# Nanobody swaps against a DUF4265 domain-containing protein

A tyrosine sharing a loop with two aspartates is the landmark of this site on a DUF4265 domain-containing protein from Archangiaceae. The site also takes in other loops and strands bearing both aliphatic and charged side chains. The binder is a 122-residue nanobody.

Target sequence: MTGTSTAQHVKILFRLEQDEDGYPPVSAETLWAITMDENLYKLDNIPFFATGIAVEDVVRAELEAGQLLYKEVVHPSGHSTFRVVVYNHDEVPEVRETFKQLGCLTEQSHLRGLIAIDVPPSVSWDELKRVLNTGREQDRWDYEEACLARS

Starting nanobody: QVQLVESGGGVVQPGRSLRLSCAASGFIGFPLGMGWYRQAPGKQRELVASINGLSGYINYADSVKGRFTISRDNSKNTMYLQMNSLKPEDTAVYYCATKTISFSTRESVEHWGQGTQVTVSS

Predicted structure:
Amino acid sequence: MTGTSTAQHVKILFRLEQDEDGYPPVSAETLWAITMDENLYKLDNIPFFATGIAVEDVVRAELEAGQLLYKEVVHPSGHSTFRVVVYNHDEVPEVRETFKQLGCLTEQSHLRGLIAIDVPPSVSWDELKRVLNTGREQDRWDYEEACLARS
Amino acid sequence: QVQLVESGGGVVQPGRSLRLSCAASGFIGFPLGMGWYRQAPGKQRELVASINGLSGYINYADSVKGRFTISRDNSKNTMYLQMNSLKPEDTAVYYCATKTISFSTRESVEHWGQGTQVTVSS
């Protein structure tokens, strides 16, 4: 955060639709966001399960029963969101460094091996996909495309 | 290729304890849950205990509550079933199982071990 004033950080609730197999294994996720305007918030951390959203997206959320509930993306940021399940948990630090060197940010969840990846628009898509696919082909991880800025 | 290998079964007297282990390797996809099942001769396979993959919520069959404890050592990719106060009715082949989902295909797959025999008799 690089402001001269106190930015207002709030939590936004994302309701998740679970499929018949129970994925995602939770029905809701909260994300930190910065207040931009009435009912407009800029996302400030990487979603682990919510789809169709990315860091720095400006979203609309409305107060319902004491919680800010996500409604829609208003201004896409151009970031993408990926998720990686690293099979050997001892490799997680190395894997996070690999994506950091590509220009991504990562967050590690309480689920060991699950990493959320933020992909700024400046990152080479071909290089990112090559790294992701290579790791999957080598049985180092599986991955999910949670939000693609360009599809 | 997911591989599940059970160990720790055997023959014990009623009232004694056993600890089963399930070593897992070769995970493909996101794990949704893991558990122990058992099948006695002539009976259908039944759930003994399970752990939800994300929440960590644990379920036990009523017949084992208070006697069995499921646990997990994530550093070794190993799940355990501590079985105390064993009864002849606990005699069965015990299986570990996991359910995973592939991010690329969105299909779930159940993976089963080959089982380990537990016999409780005097």

All structures, and all verdicts on binding, are computed rather than measured. Numbering runs sequentially along each chain and follows no antibody scheme. Each mutant is built on the current lead, initially the starting nanobody, which has no reliable placement on the target.

## I28P and G53S

The swaps put proline in CDR1 and serine in CDR2, where neither old residue has assignable contacts. Together they leave predicted binding about as it is. The mutant cannot be placed reliably either, and the starting design stays.

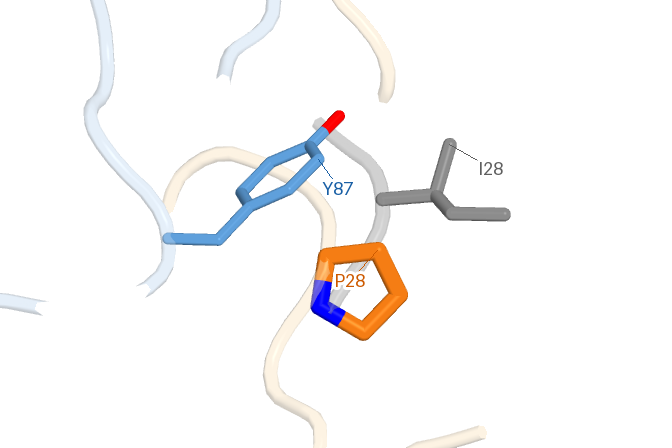
I28P near target Y87, with the old side chain gray, the new one orange and the target blue. Only one of the repeated predictions is pictured each time, with dashes for its possible hydrogen bonds; the text follows the consensus of the predictions, so the two can differ.

## F27Y, I28N and N52E

Two CDR1 side chains become more polar and CDR2 gains an acid, again at positions without known partners. The swaps are expected to leave affinity roughly unchanged. The binding mode remains unresolved, and none is kept.

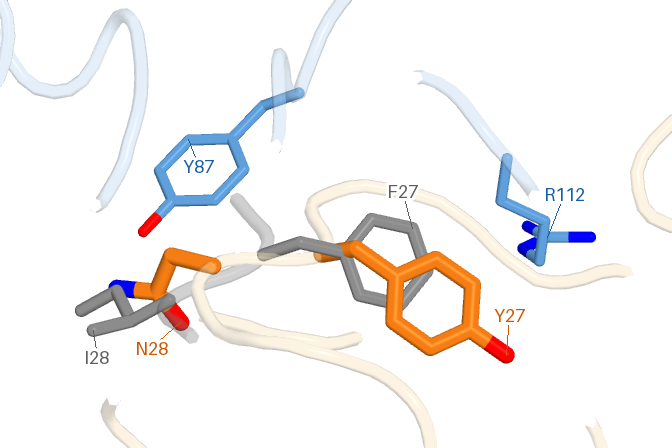
F27Y and I28N with target Y87 and R112.

## I28K and I101R

Basic residues replace isoleucines in CDR1 and CDR3 that have no assigned contacts. In a word, the prediction is better, and this mutant becomes the current lead.

A defined interface appears. Binder K28 lies against target Y87 and forms a salt bridge with target D139, while binder R101 pairs with target D19 and rests on the landmark tyrosine, Y23. Long basic side chains probably suit these spots because each offers a charged tip to an aspartate and a hydrocarbon stem to a ring. Neither swap is tested alone.

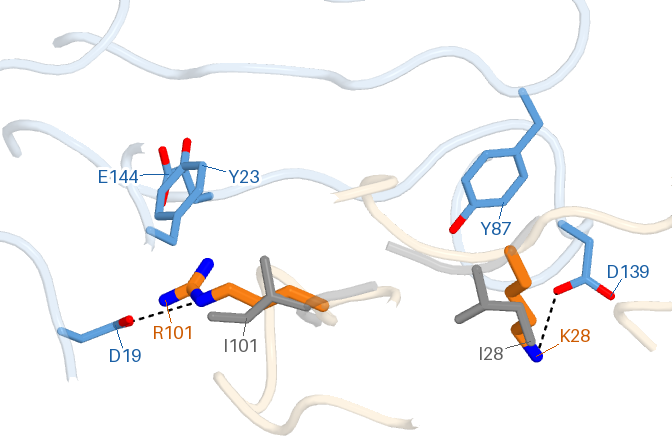
I101R and I28K with target D19, Y23, Y87, D139 and E144.

## S102F

Phenylalanine replaces a CDR3 serine that only grazes target D142. Relative to the current lead, the modelled interaction is weaker, and the swap is dropped.

The new ring meets target Y23 and V85, and the residue makes a backbone hydrogen bond to target D142. However, the nanobody shifts. Although binder L32 and Y57 gain contacts, binder F30 loses target Y23 and V85, and binder G29 loses its backbone hydrogen bond to target Y87. The added ring may compete with F30 for the same surface.

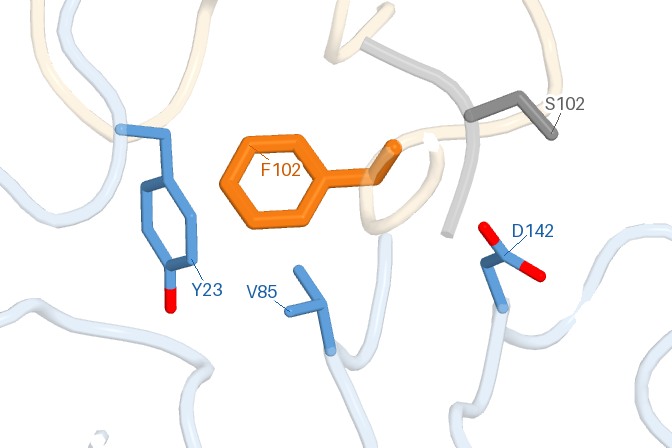
S102F with target Y23, V85 and D142.

## P31V

Valine replaces a CDR1 proline that has no lasting contact with the target. Against the current lead, predicted binding is a tie. Valine finds no partner either, which may explain the tolerance, although binder L54 loses contact with target Y23. The lead is unchanged.

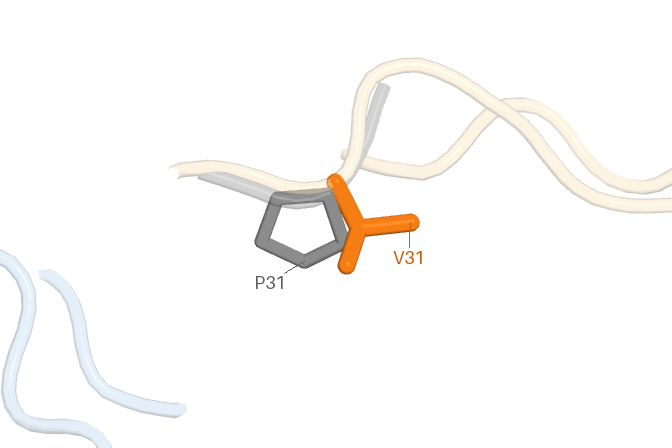
P31V, with no target residue near enough to draw.

## K28I, G29Y and S102N

In CDR1, K28 engages target Y87 and D139, and G29 makes a backbone hydrogen bond to target Y87. In CDR3, S102 brushes target D142. Swapping all three weakens predicted binding, and the mutant is set aside.

No dependable complex emerges. Loss of the lysine's salt bridge and crowding at the former glycine are both plausible causes.

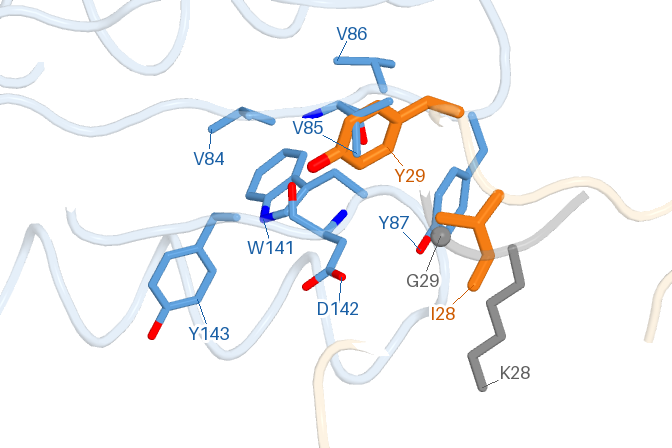
G29Y and K28I overlaid on the lead's pose, with target residues including V85, Y87 and D142.

## F30L, L54I and K99R

Each CDR receives a conservative swap. Binder F30 sits against target Y23, V85 and L114, binder L54 contacts target Y23 and P25, and binder K99 forms a salt bridge with target D21. The combination is expected to lower affinity sharply and is discarded.

The mutant's placement is uncertain, so contacts cannot identify the cause. Altered side-chain shape at several interface positions may matter even when chemical class is preserved.

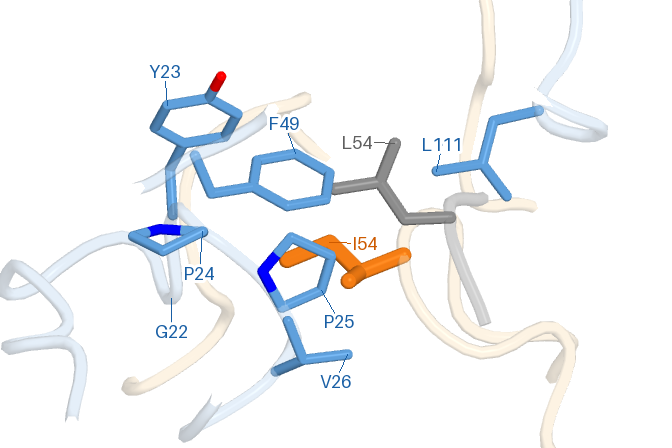
L54I overlaid on the lead's pose, with target residues including Y23, P25, V26, F49 and L111.

## F30L and R106H

Leucine again replaces the CDR1 ring that contacts target Y23, V85 and L114, while histidine replaces a CDR3 arginine with no stable partner. The computed verdict is worse, and the lead stands.

There is no trustworthy pose to interpret. A smaller side chain at position 30, or less positive charge facing an acidic site, could contribute.

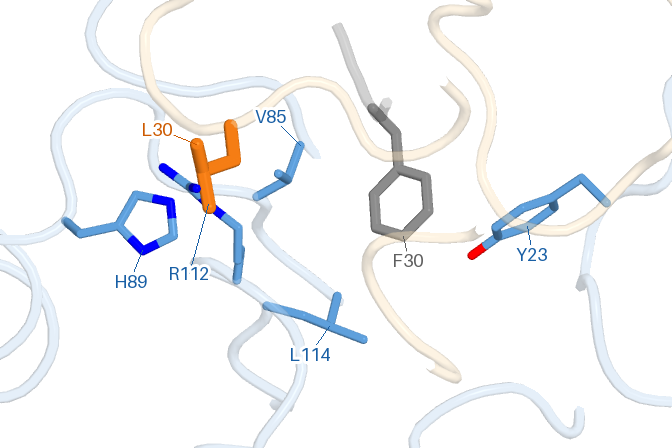
F30L overlaid on the lead's pose, with target residues including Y23, V85 and L114.

## S55Y, R101A and S102H

S55 in CDR2 and S102 in CDR3 lightly touch target L111 and D142, respectively, while binder R101 engages target D19 and Y23. Relative to the current lead, the swaps make the predicted interaction much weaker and are not kept.

The mutant has no well-defined position on the target. Alanine cannot supply the arginine's salt bridge, a likely cost, though the two new rings may also interfere.

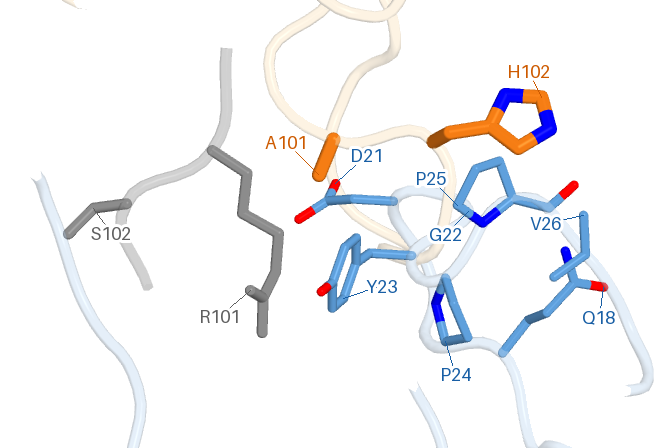
R101A and S102H overlaid on the lead's pose, with target residues including Q18, D21 and Y23.

## F30L, P31V and S108T

In CDR1, F30 contacts target Y23, V85 and L114, and P31 has no regular partner. In CDR3, S108 hydrogen-bonds to target D21. The predicted advantage goes to the mutant by a wide margin, making it the current lead.

Binder L30 keeps the ring's partners and adds target L111, which binder V31 also grazes. Binder T108 rests against target D21, and framework N74 gains a backbone hydrogen bond to target R112. Meanwhile, binder G29, L54 and K99 lose their respective interactions with target Y87, Y23 and D21.

Leucine may fit this hydrophobic patch well, but F30L also occurs in two losing mutants, and P31V alone is neutral. The gain may therefore depend on S108T or on the combination.

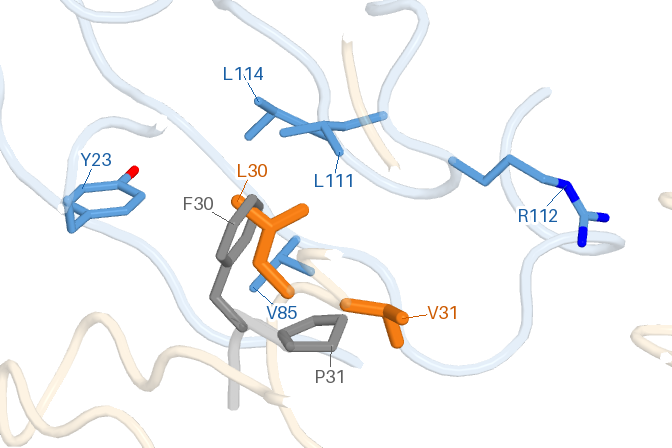
F30L and P31V with target Y23, V85, L111, R112 and L114.

## K28P, L54Y and T108S

Binder K28 engages target Y87 and D139, binder L54 lies against target P25, V26, F49 and L111, and binder T108 contacts target D21. These swaps, one per CDR, weaken predicted binding and are dropped.

Tyrosine retains the leucine's partners and adds target H110, and serine still meets target D21. Proline, however, only skims target Y87 and cannot pair with target D139. That missing salt bridge is a likely cause, though it is not isolated.

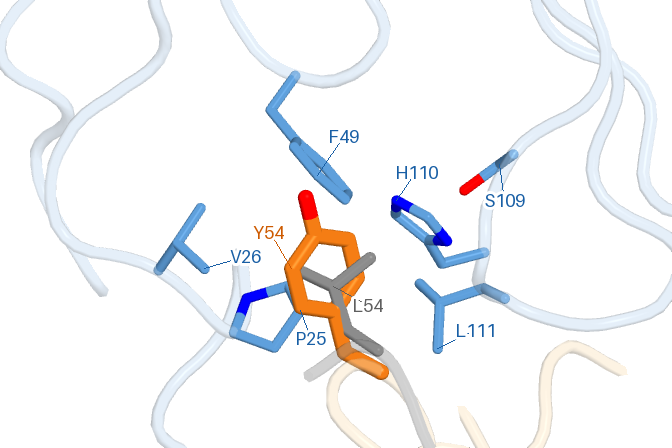
L54Y with target P25, V26, F49, S109, H110 and L111.

## V109R

Arginine replaces a CDR3 valine that makes no persistent target contact. The swap is expected to raise affinity and joins the current lead.

The arginine has no steady partner either, but neighbouring binder T108 gains a backbone hydrogen bond to target D21. The benefit seems indirect, perhaps through loop conformation or longer-range attraction to the target's acids.

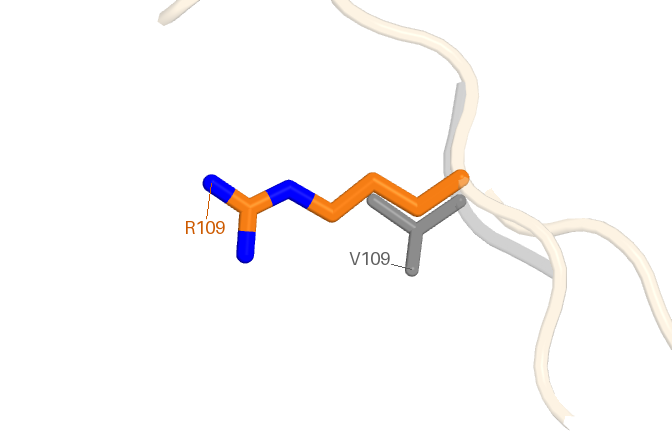
V109R, with no target residue within drawing range.

## N52D, T100V and E107R

N52 in CDR2 and T100 in CDR3 lack steady partners, while E107 in CDR3 just reaches target D21. The prediction comes out better, and all three swaps are carried forward.

Binder R107 forms a salt bridge with target D21, whereas binder D52 and V100 remain unengaged. Binder L32 gains contact with target L111, and binder F103 loses a backbone hydrogen bond to target D142. Turning a like-charge encounter into an attractive one is the simplest explanation, although the other swaps may contribute.

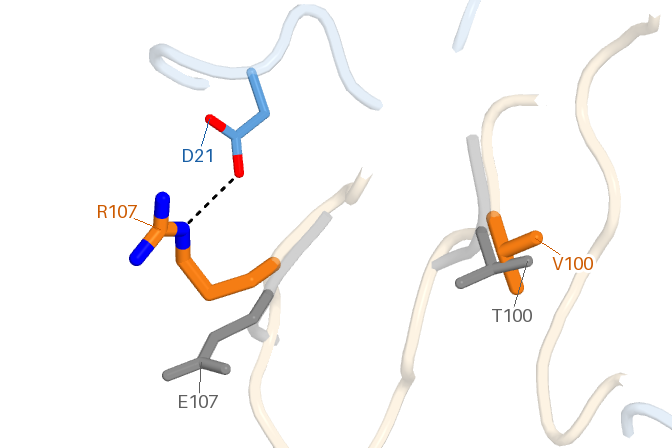
E107R and T100V with target D21.

## L30W, L32Y and F103G

In CDR1, L30 and L32 both contact target Y23 and L111, with L30 also reaching target V85 and L114. In CDR3, F103 spreads across target R83, V85, L114, D142, Y143 and E144. Relative to the current lead, the modelled interaction is far weaker, and the mutant is rejected.

No reliable arrangement is found. Glycine removes a broadly packed ring, and the larger CDR1 residues may overfill their patch, but these effects cannot be separated.

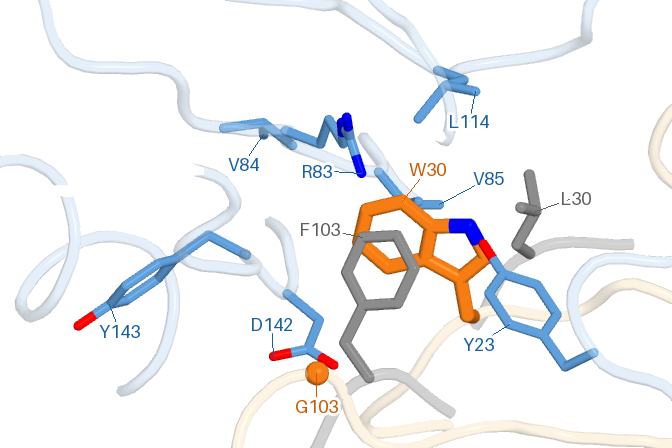
L30W and F103G with target residues including Y23, R83, V85, L114 and D142.

## K28L, G29Y and F103H

Binder K28 contacts target Y87 and pairs with target D139, binder G29 brushes target V85 and Y87, and binder F103 covers the target's strands. Predicted binding favors the current lead by a wide margin, so it stays.

Leucine keeps the contact with target Y87 but forfeits the salt bridge, and tyrosine scarcely meets target V85. Histidine hydrogen-bonds to target Y23 and contacts target Y23, V85 and E144, covering less of the strands. Lost charge pairing and reduced hydrophobic packing probably outweigh the new bond.

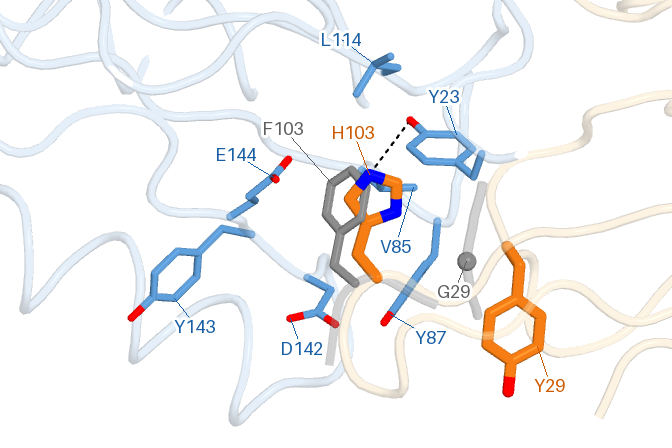
F103H and G29Y with target residues including Y23, V85, Y87 and E144.

## The resulting design and what the target favors

The best design carries I28K, F30L, P31V, N52D, T100V, I101R, E107R, S108T and V109R. It is predicted to bind far better than the start, with a confidently modelled interface.

Final sequence: QVQLVESGGGVVQPGRSLRLSCAASGFKGLVLGMGWYRQAPGKQRELVASIDGLSGYINYADSVKGRFTISRDNSKNTMYLQMNSLKPEDTAVYYCATKVRSFSTRRTREHWGQGTQVTVSS

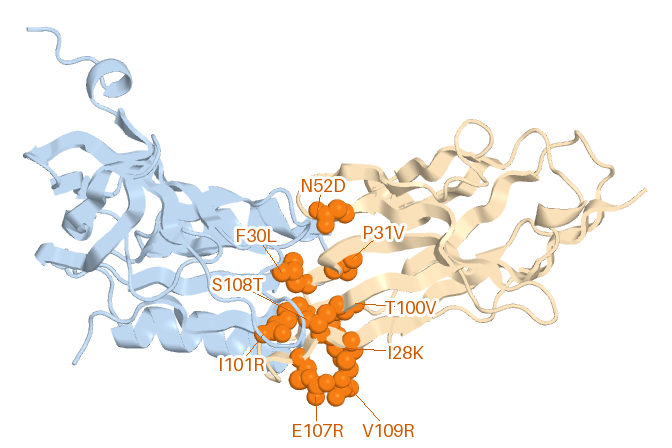
The whole complex, with the target pale blue, the binder pale orange and side chains that differ from the start as orange spheres.

The predictions favor long basic side chains around a hydrophobic centre. Binder K28, R101 and R107 pair with target D139, D19 and D21, respectively, and the first two also lie against tyrosines. In the centre, leucines at binder positions 30, 32 and 54 together cover target Y23, V26, F49, V85, L111 and L114, while the nonpolar ring of binder F103 spans the strands. Hydrogen bonds complete the interface, from binder S104 to target D142, binder T108 to target D21, and framework N74 and N77 to target R112.

The predictions disfavor removing the positive charge at binder position 28 or 101, replacing F103 with a small or polar residue, and adding bulk at binder position 29 or 102. Of these cautions, only the one against bulk at 102 is supported by a single swap, and the rest are inferred from combinations.